# Fitting a minibinder to a deazaflavin-dependent oxidoreductase

The surface this binder covers is a patch of β-strands, with exposed backbone and hydrophobic side chains bordered by charged residues. It belongs to a nitroreductase family deazaflavin-dependent oxidoreductase from a Pseudomonadales bacterium.

Target sequence: MVEAGIAQTTAATTMPVHAMHGTSRLILITQGRYSGRMEAALLTYRRVGNDYLVIATNEKNRAKPDWYLNLKEEPVVQIELSDAGFHARATTPTGADRIRLLPVVSELSDGHGHAIPRDTAAVLLSPIC

Starting binder, 63 residues: QLPFDYYRGFYILERDDENGRLVARKNGSRFEAQWVGDVVYVTSDDSRNLVAFARLAAEVFLQ

Predicted structure:
Amino acid sequence: MVEAGIAQTTAATTMPVHAMHGTSRLILITQGRYSGRMEAALLTYRRVGNDYLVIATNEKNRAKPDWYLNLKEEPVVQIELSDAGFHARATTPTGADRIRLLPVVSELSDGHGHAIPRDTAAVLLSPIC
Amino acid sequence: QLPFDYYRGFYILERDDENGRLVARKNGSRFEAQWVGDVVYVTSDDSRNLVAFARLAAEVFLQ
């Protein structure tokens, strides 16, 4: 029974939370580029070394999401995990570094069932101690 | 026992699982979560409870 393998066991006895796009989520808190107020986005991530990889898929009309535009303006952001919060520095890898991330980016985007758009941005969030 | 519309310290004003929307109130502030694609966007004018509401939205949408 699929239900027994998916439901309520996220705490102890069920499968990990039914994450549409992976097993791990973080709360990304960015400074709104117009308002100056903190804004939150709940994102699926993958670990890449000590970093957290998230992707910015285009929204309607090819716009980047606000959290992405915010961190381009102020790259020091806050990450909240289930048991910890910390600051991180966001970077947007390009060239060979971006190409090396293709498998992980593909895994993150797999919840859409689509080919990875050429302009999908990868963002590495590197903890600041 | 908690009221039907009260959960995790928030009064739930709207829950629309089909469209991925959750609206709540706490201490006179409004909180909104909207699931779009693989992202849950959370907004409010109350930054002190923003993370708590984001965690609630995660529980509701991404179980």

The binder's fourth strand pairs with the target backbone at Ala40 and Leu42, while its helix lies across target Ile27 and Ile29. All structures and binding effects here are computed, and only experiments could confirm them. Every change is made in the binder, and each design is compared with the baseline, the best design so far.

## 1. What do p.Val51His in the helix and p.Gln63Ile at the tail do?

Predicted affinity falls sharply, and the starting binder remains the baseline. Val51 rests against target Ile29 and Glu80, whereas Gln63 has no steady partner. The variant cannot be placed reliably. A larger, polar histidine may fit poorly here, but the two changes are not separated.

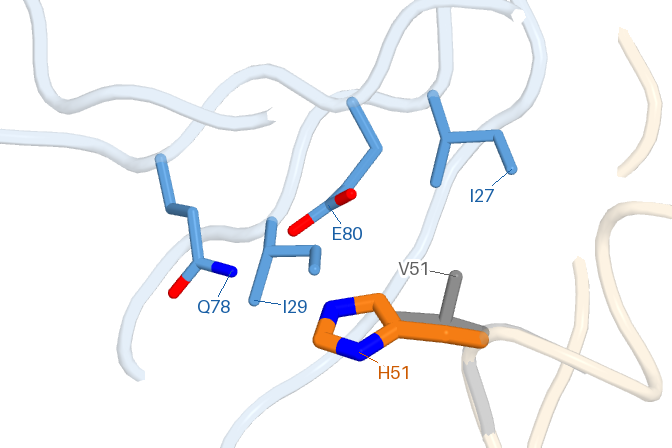
p.Val51His laid onto the earlier pose near target Ile27, Ile29 and Glu80, with the old side chain gray, the new one orange and target residues blue. Throughout, dashed lines are the polar contacts of just the one model drawn; the text counts only contacts that most of the models share.

## 2. How do p.Tyr41Arg in the pairing strand and p.Leu50Tyr in the helix fare?

Together they are predicted to destabilize the complex severely, so neither stays. Tyr41 hydrogen-bonds to target Glu59 and touches Pro65; Leu50 covers target Met38, Glu39 and Ala40. No dependable arrangement emerges, perhaps because one ring is lost or another crowds the sheet.

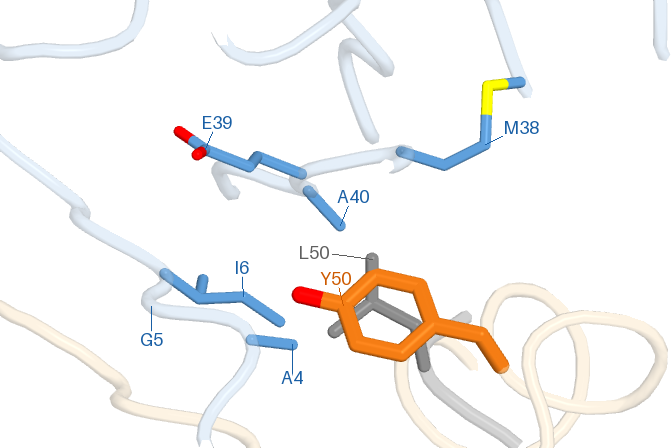
p.Leu50Tyr beside target Met38, Glu39 and Ala40.

## 3. What follows from p.Tyr6Leu in a loop and p.Val40Ile in the pairing strand?

Predicted affinity rises, and both changes enter the baseline. Position 6 has no steady target contact either way. Ile40 keeps valine's backbone hydrogen bonding and side-chain contact with target Leu42 as the binder repositions. Its extra carbon may cover that leucine better, though position 6 could contribute indirectly.

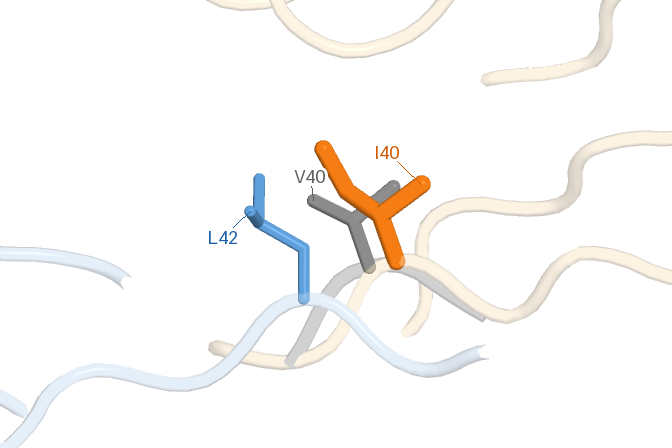
p.Val40Ile beside target Leu42.

## 4. What about p.Ile40Val with p.Ala54Glu in the helix?

The modelled interface deteriorates badly, and the baseline stands. Ile40 meets target Leu42 and Ala54 meets Ile27, but the variant finds no convincing placement. Since valine was accommodated at the start, the likelier trouble is a long, charged glutamate against hydrophobic Ile27.

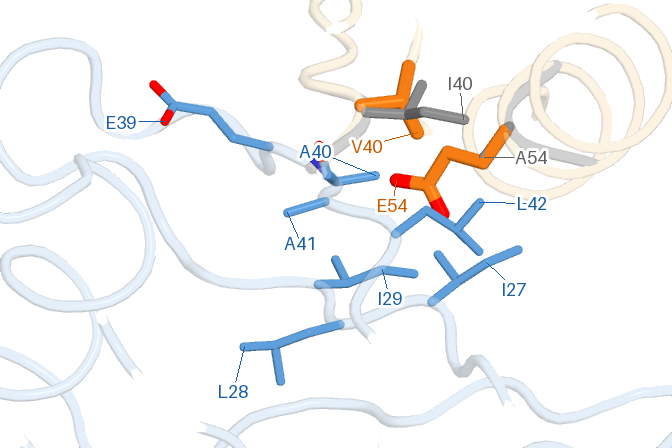
p.Ile40Val and p.Ala54Glu laid onto the earlier pose near target Ile27, Ile29 and Leu42.

## 5. How does the complex respond to p.Leu13Ala in the first strand and p.Val39Ala in a loop?

This pair is predicted to boost binding and is carried forward. Position 13 has no steady target partner before or after. Val39 leans on target Leu43, whereas Ala39 only grazes Leu42 and Leu43. Less bulk may let the binder settle differently, but neither change is isolated.

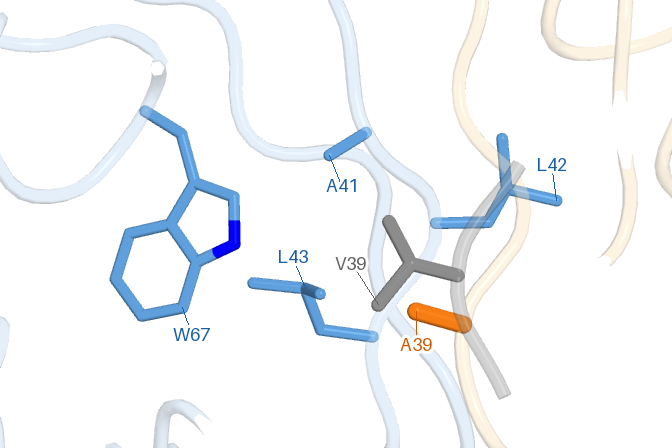
p.Val39Ala near target Leu42 and Leu43.

## 6. Where does p.Ile40Val lead when paired with p.Gln63Ala?

Predicted affinity decreases, so Ile40 and Gln63 remain. Val40 preserves the contacts with target Leu42, and position 63 still has no steady partner. The binder moves, however, and its Asp38 loses a salt bridge to target Arg25 and a hydrogen bond to Thr44. This fits a preference for isoleucine without proving it.

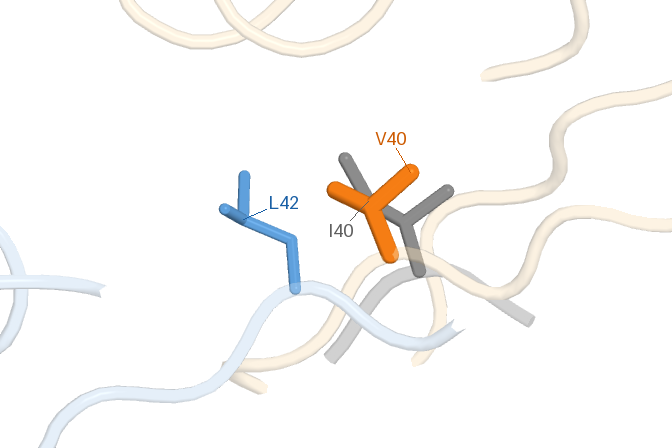
p.Ile40Val beside target Leu42.

## 7. What does p.Leu62Ile do near the binder's end?

It is predicted to diminish binding, and leucine is retained. Both isomers touch target Arg25, so the contacts do not explain the result. Branching nearer the backbone may prompt the accompanying movement of the binder.

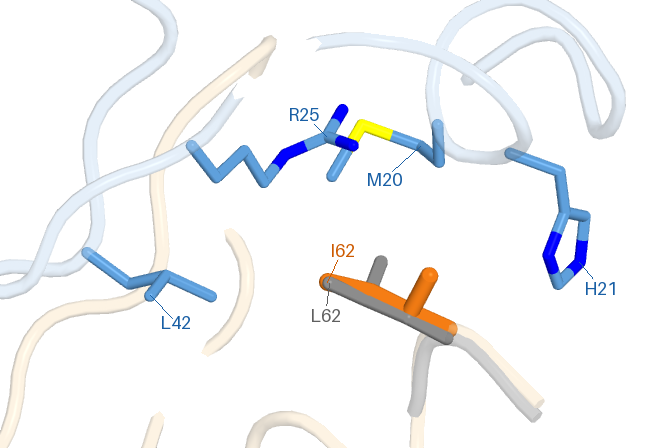
p.Leu62Ile near target Arg25 and Leu42, with the old binder laid onto the new pose.

## 8. What happens with p.Val36Asp in the loop before the pairing strand?

The modelled interface improves, giving a new baseline. Val36 brushes target Glu59, while Asp36 has no steady contact. As the binder shifts, its Asp38 gives up target Arg25 and Thr44, gains contact with Thr57 and His114, and hydrogen-bonds to the latter. The benefit seems indirect, perhaps because repulsion from target Glu59 redirects the loop.

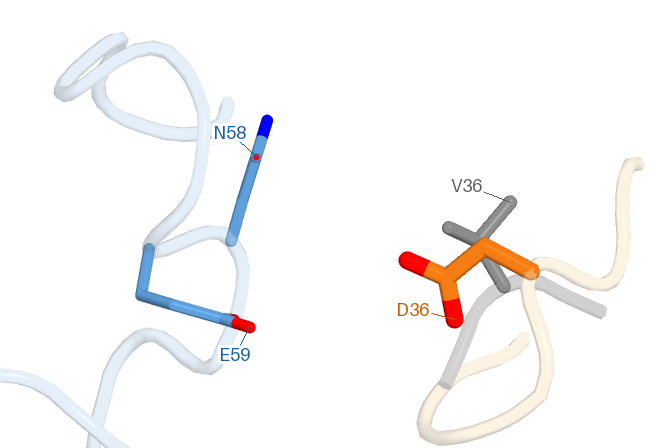
p.Val36Asp near target Asn58 and Glu59.

## 9. What comes of p.Val51Arg with p.Leu62Trp?

Predicted affinity drops steeply, leaving the baseline unchanged. Arg51 keeps valine's partners and adds a hydrogen bond to target Gln78 and a salt bridge to Glu80. Trp62 reaches target Leu42 as well as Arg25. Yet binder Arg55 loses target Ile27 and Leu81, suggesting that added bulk displaces the helix. New contacts need not mean a better fit.

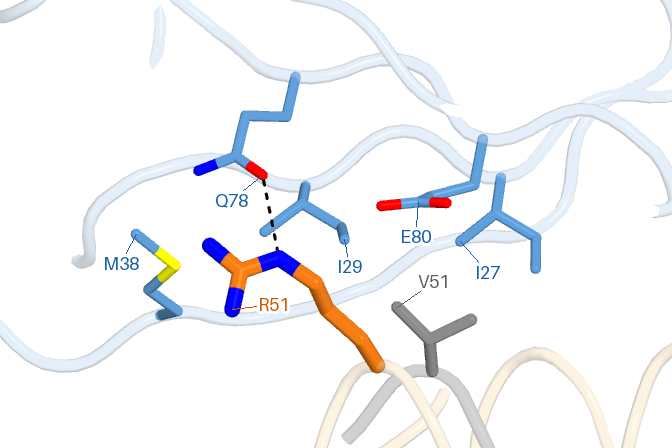
p.Val51Arg among target Ile29, Gln78 and Glu80.

## 10. How does p.Arg55Leu in the helix fare alone?

Predicted affinity decreases, and arginine stays. Leucine still touches target Ile27 but cannot make arginine's hydrogen bond to the Leu81 backbone. Binder Asp38 also loses its packing against target His114. Position 55 appears to need a polar tip as well as a hydrocarbon stem.

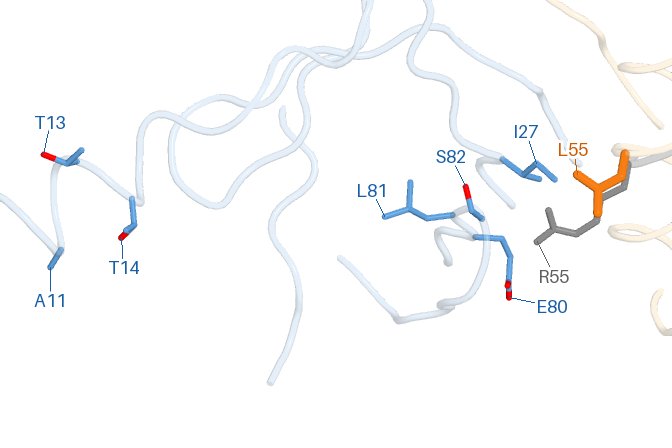
p.Arg55Leu near target Ile27, Glu80 and Leu81.

## 11. What results from p.Tyr41Arg with p.Glu59Thr in the helix?

The pair is predicted to destabilize the complex greatly and is dropped. Tyr41 now lies against target Pro65 and Trp67, while the binder's Glu59 has no steady partner. As in design 2, no reliable placement appears. Those target rings probably suit an aromatic neighbour, although Arg41 is not tried alone.

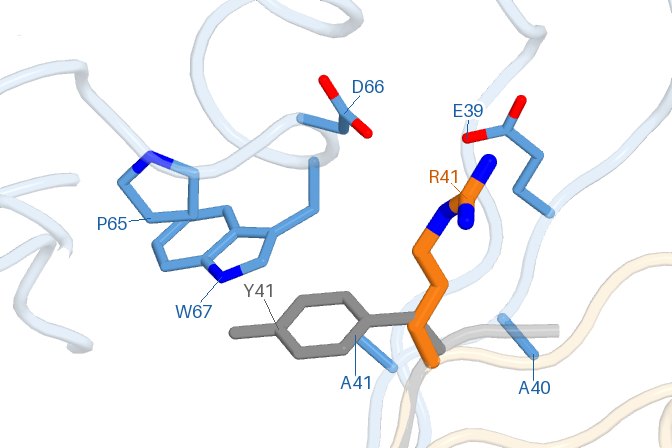
p.Tyr41Arg near target Pro65 and Trp67.

## 12. What is the effect of p.Ala39Arg with p.Val51Phe?

The modelled interface deteriorates markedly, so the baseline holds. Ala39 skims target Leu42 and Leu43, and Val51 meets Ile29 and Glu80. With both enlarged, the binder's position becomes uncertain; either site may lack room.

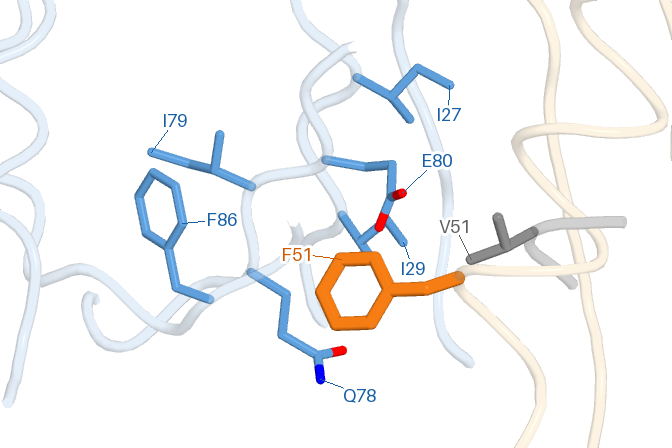
p.Val51Phe near target Ile27, Ile29 and Glu80.

## 13. How do p.Asp38Glu in the loop and p.Glu59Asn compare with the baseline?

Predicted affinity falls, and neither is adopted. Asp38 contacts target Thr57 and hydrogen-bonds to His112 and His114, whereas Glu38 keeps only His112. Asn59 newly grazes target Gln8, and binder Tyr41 gains Ala41. The longer acid plausibly overshoots the site, though Asn59 may contribute.

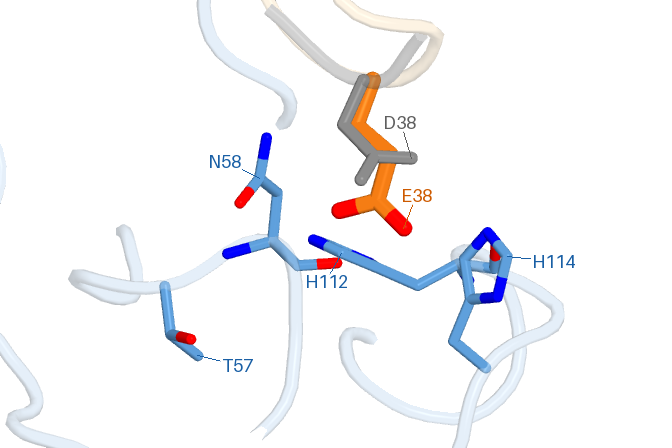
p.Asp38Glu near target Thr57, His112 and His114.

## 14. What if p.Leu6Tyr and p.Ala39Val restore two starting residues?

They are predicted to diminish binding greatly, so Leu6 and Ala39 stay. Tyr6, like leucine, has no steady target contact. Val39 regains target Leu43 and binder Leu62 gains Leu42, but Asp38 loses its packing against Thr57 and His112 and its hydrogen bond to His114. Valine may unseat its neighbour, though Tyr6 cannot be excluded.

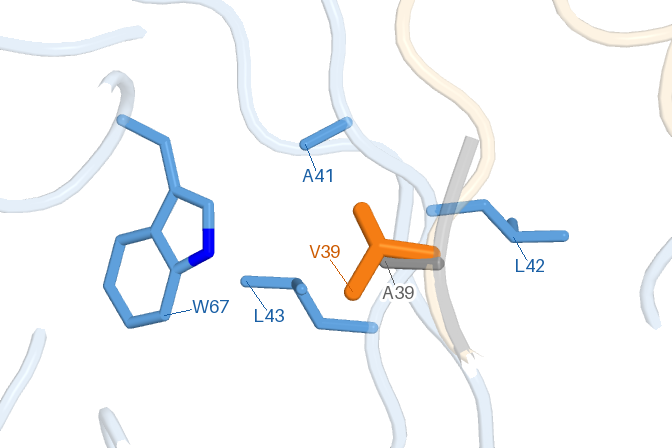
p.Ala39Val near target Leu42 and Leu43.

## 15. How does the helix take p.Val51Leu with p.Arg55Leu?

Predicted affinity decreases sharply, and both are discarded. Val51 and Arg55 engage target Ile29, Glu80, Ile27 and Leu81, but the variant has no trustworthy placement. Leu55 alone costs less, suggesting that even leucine fits poorly at position 51.

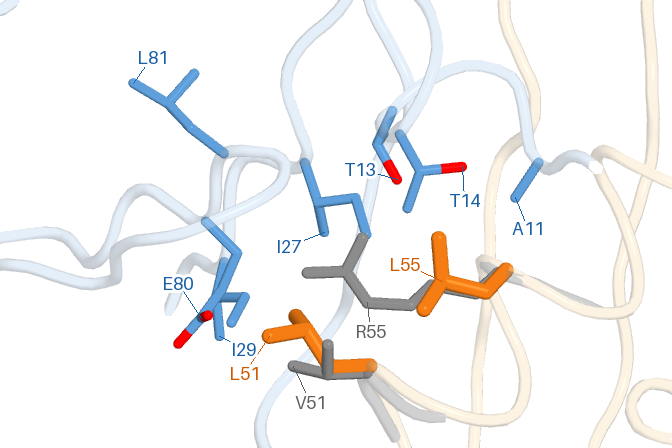
p.Val51Leu and p.Arg55Leu laid onto the earlier pose near target Ile27, Ile29, Glu80 and Leu81.

## 16. What does p.Asp38Glu do alongside p.Arg55Leu?

The modelled interface deteriorates severely, and the baseline is kept. Glu38 again holds target His112 but loses Thr57 and His114. Leu55 touches target Thr13 and Ile27 without the bond to Leu81. The decline exceeds that of Leu55 alone, supporting a preference for the shorter aspartate.

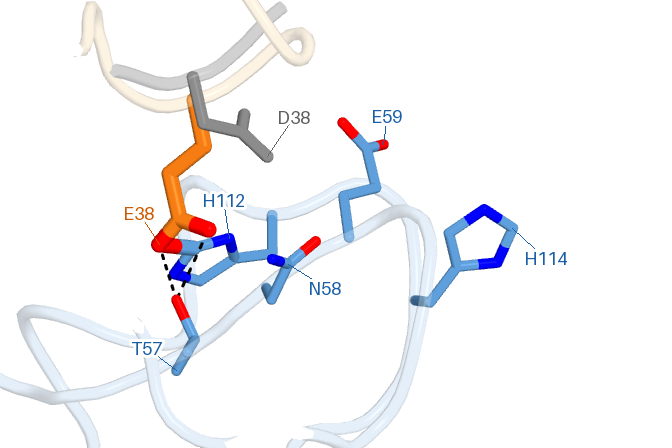
p.Asp38Glu near target Thr57, His112 and His114.

## What does this target want from a binder?

Design 8 is the best overall, with a confidently modelled interface and predicted affinity far above the start. It carries p.Tyr6Leu, p.Leu13Ala, p.Val36Asp, p.Val39Ala and p.Val40Ile.

Final binder: QLPFDLYRGFYIAERDDENGRLVARKNGSRFEAQWDGDAIYVTSDDSRNLVAFARLAAEVFLQ

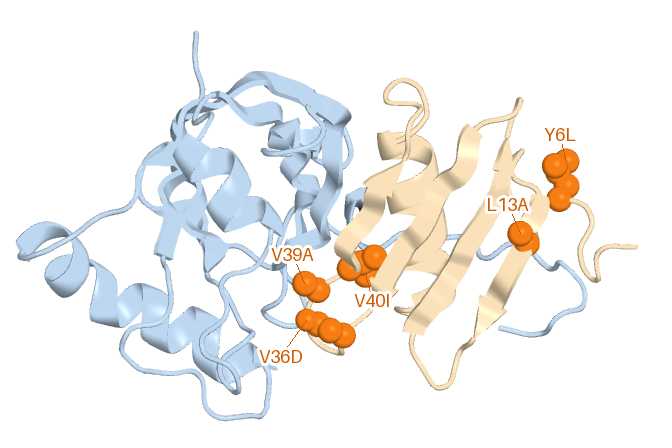
The final complex, with the target pale blue, the binder pale orange and side chains that differ from the start as orange spheres.

The predictions favor a strand whose Ile40 and Val42 pair with target Leu42 and Ala40, and an aromatic Tyr41 against target Pro65 and Trp67. Before that strand, they favor a short acid at position 38 for target His112 and His114, supported by Asp36 and probably a small residue at 39.

On the helix, they favor Leu50 over target Met38 to Ala40, compact Val51 and Ala54 against Ile29 and Ile27, and Arg55 reaching the Leu81 backbone. Beyond it, leucine suits position 62, beside target Arg25.

The models argue against lengthening Asp38 or removing the polar tip of Arg55. Bulk at 39, 50 or 51, arginine at 41 and charge at 54 also look unfavorable, though that evidence comes from paired changes.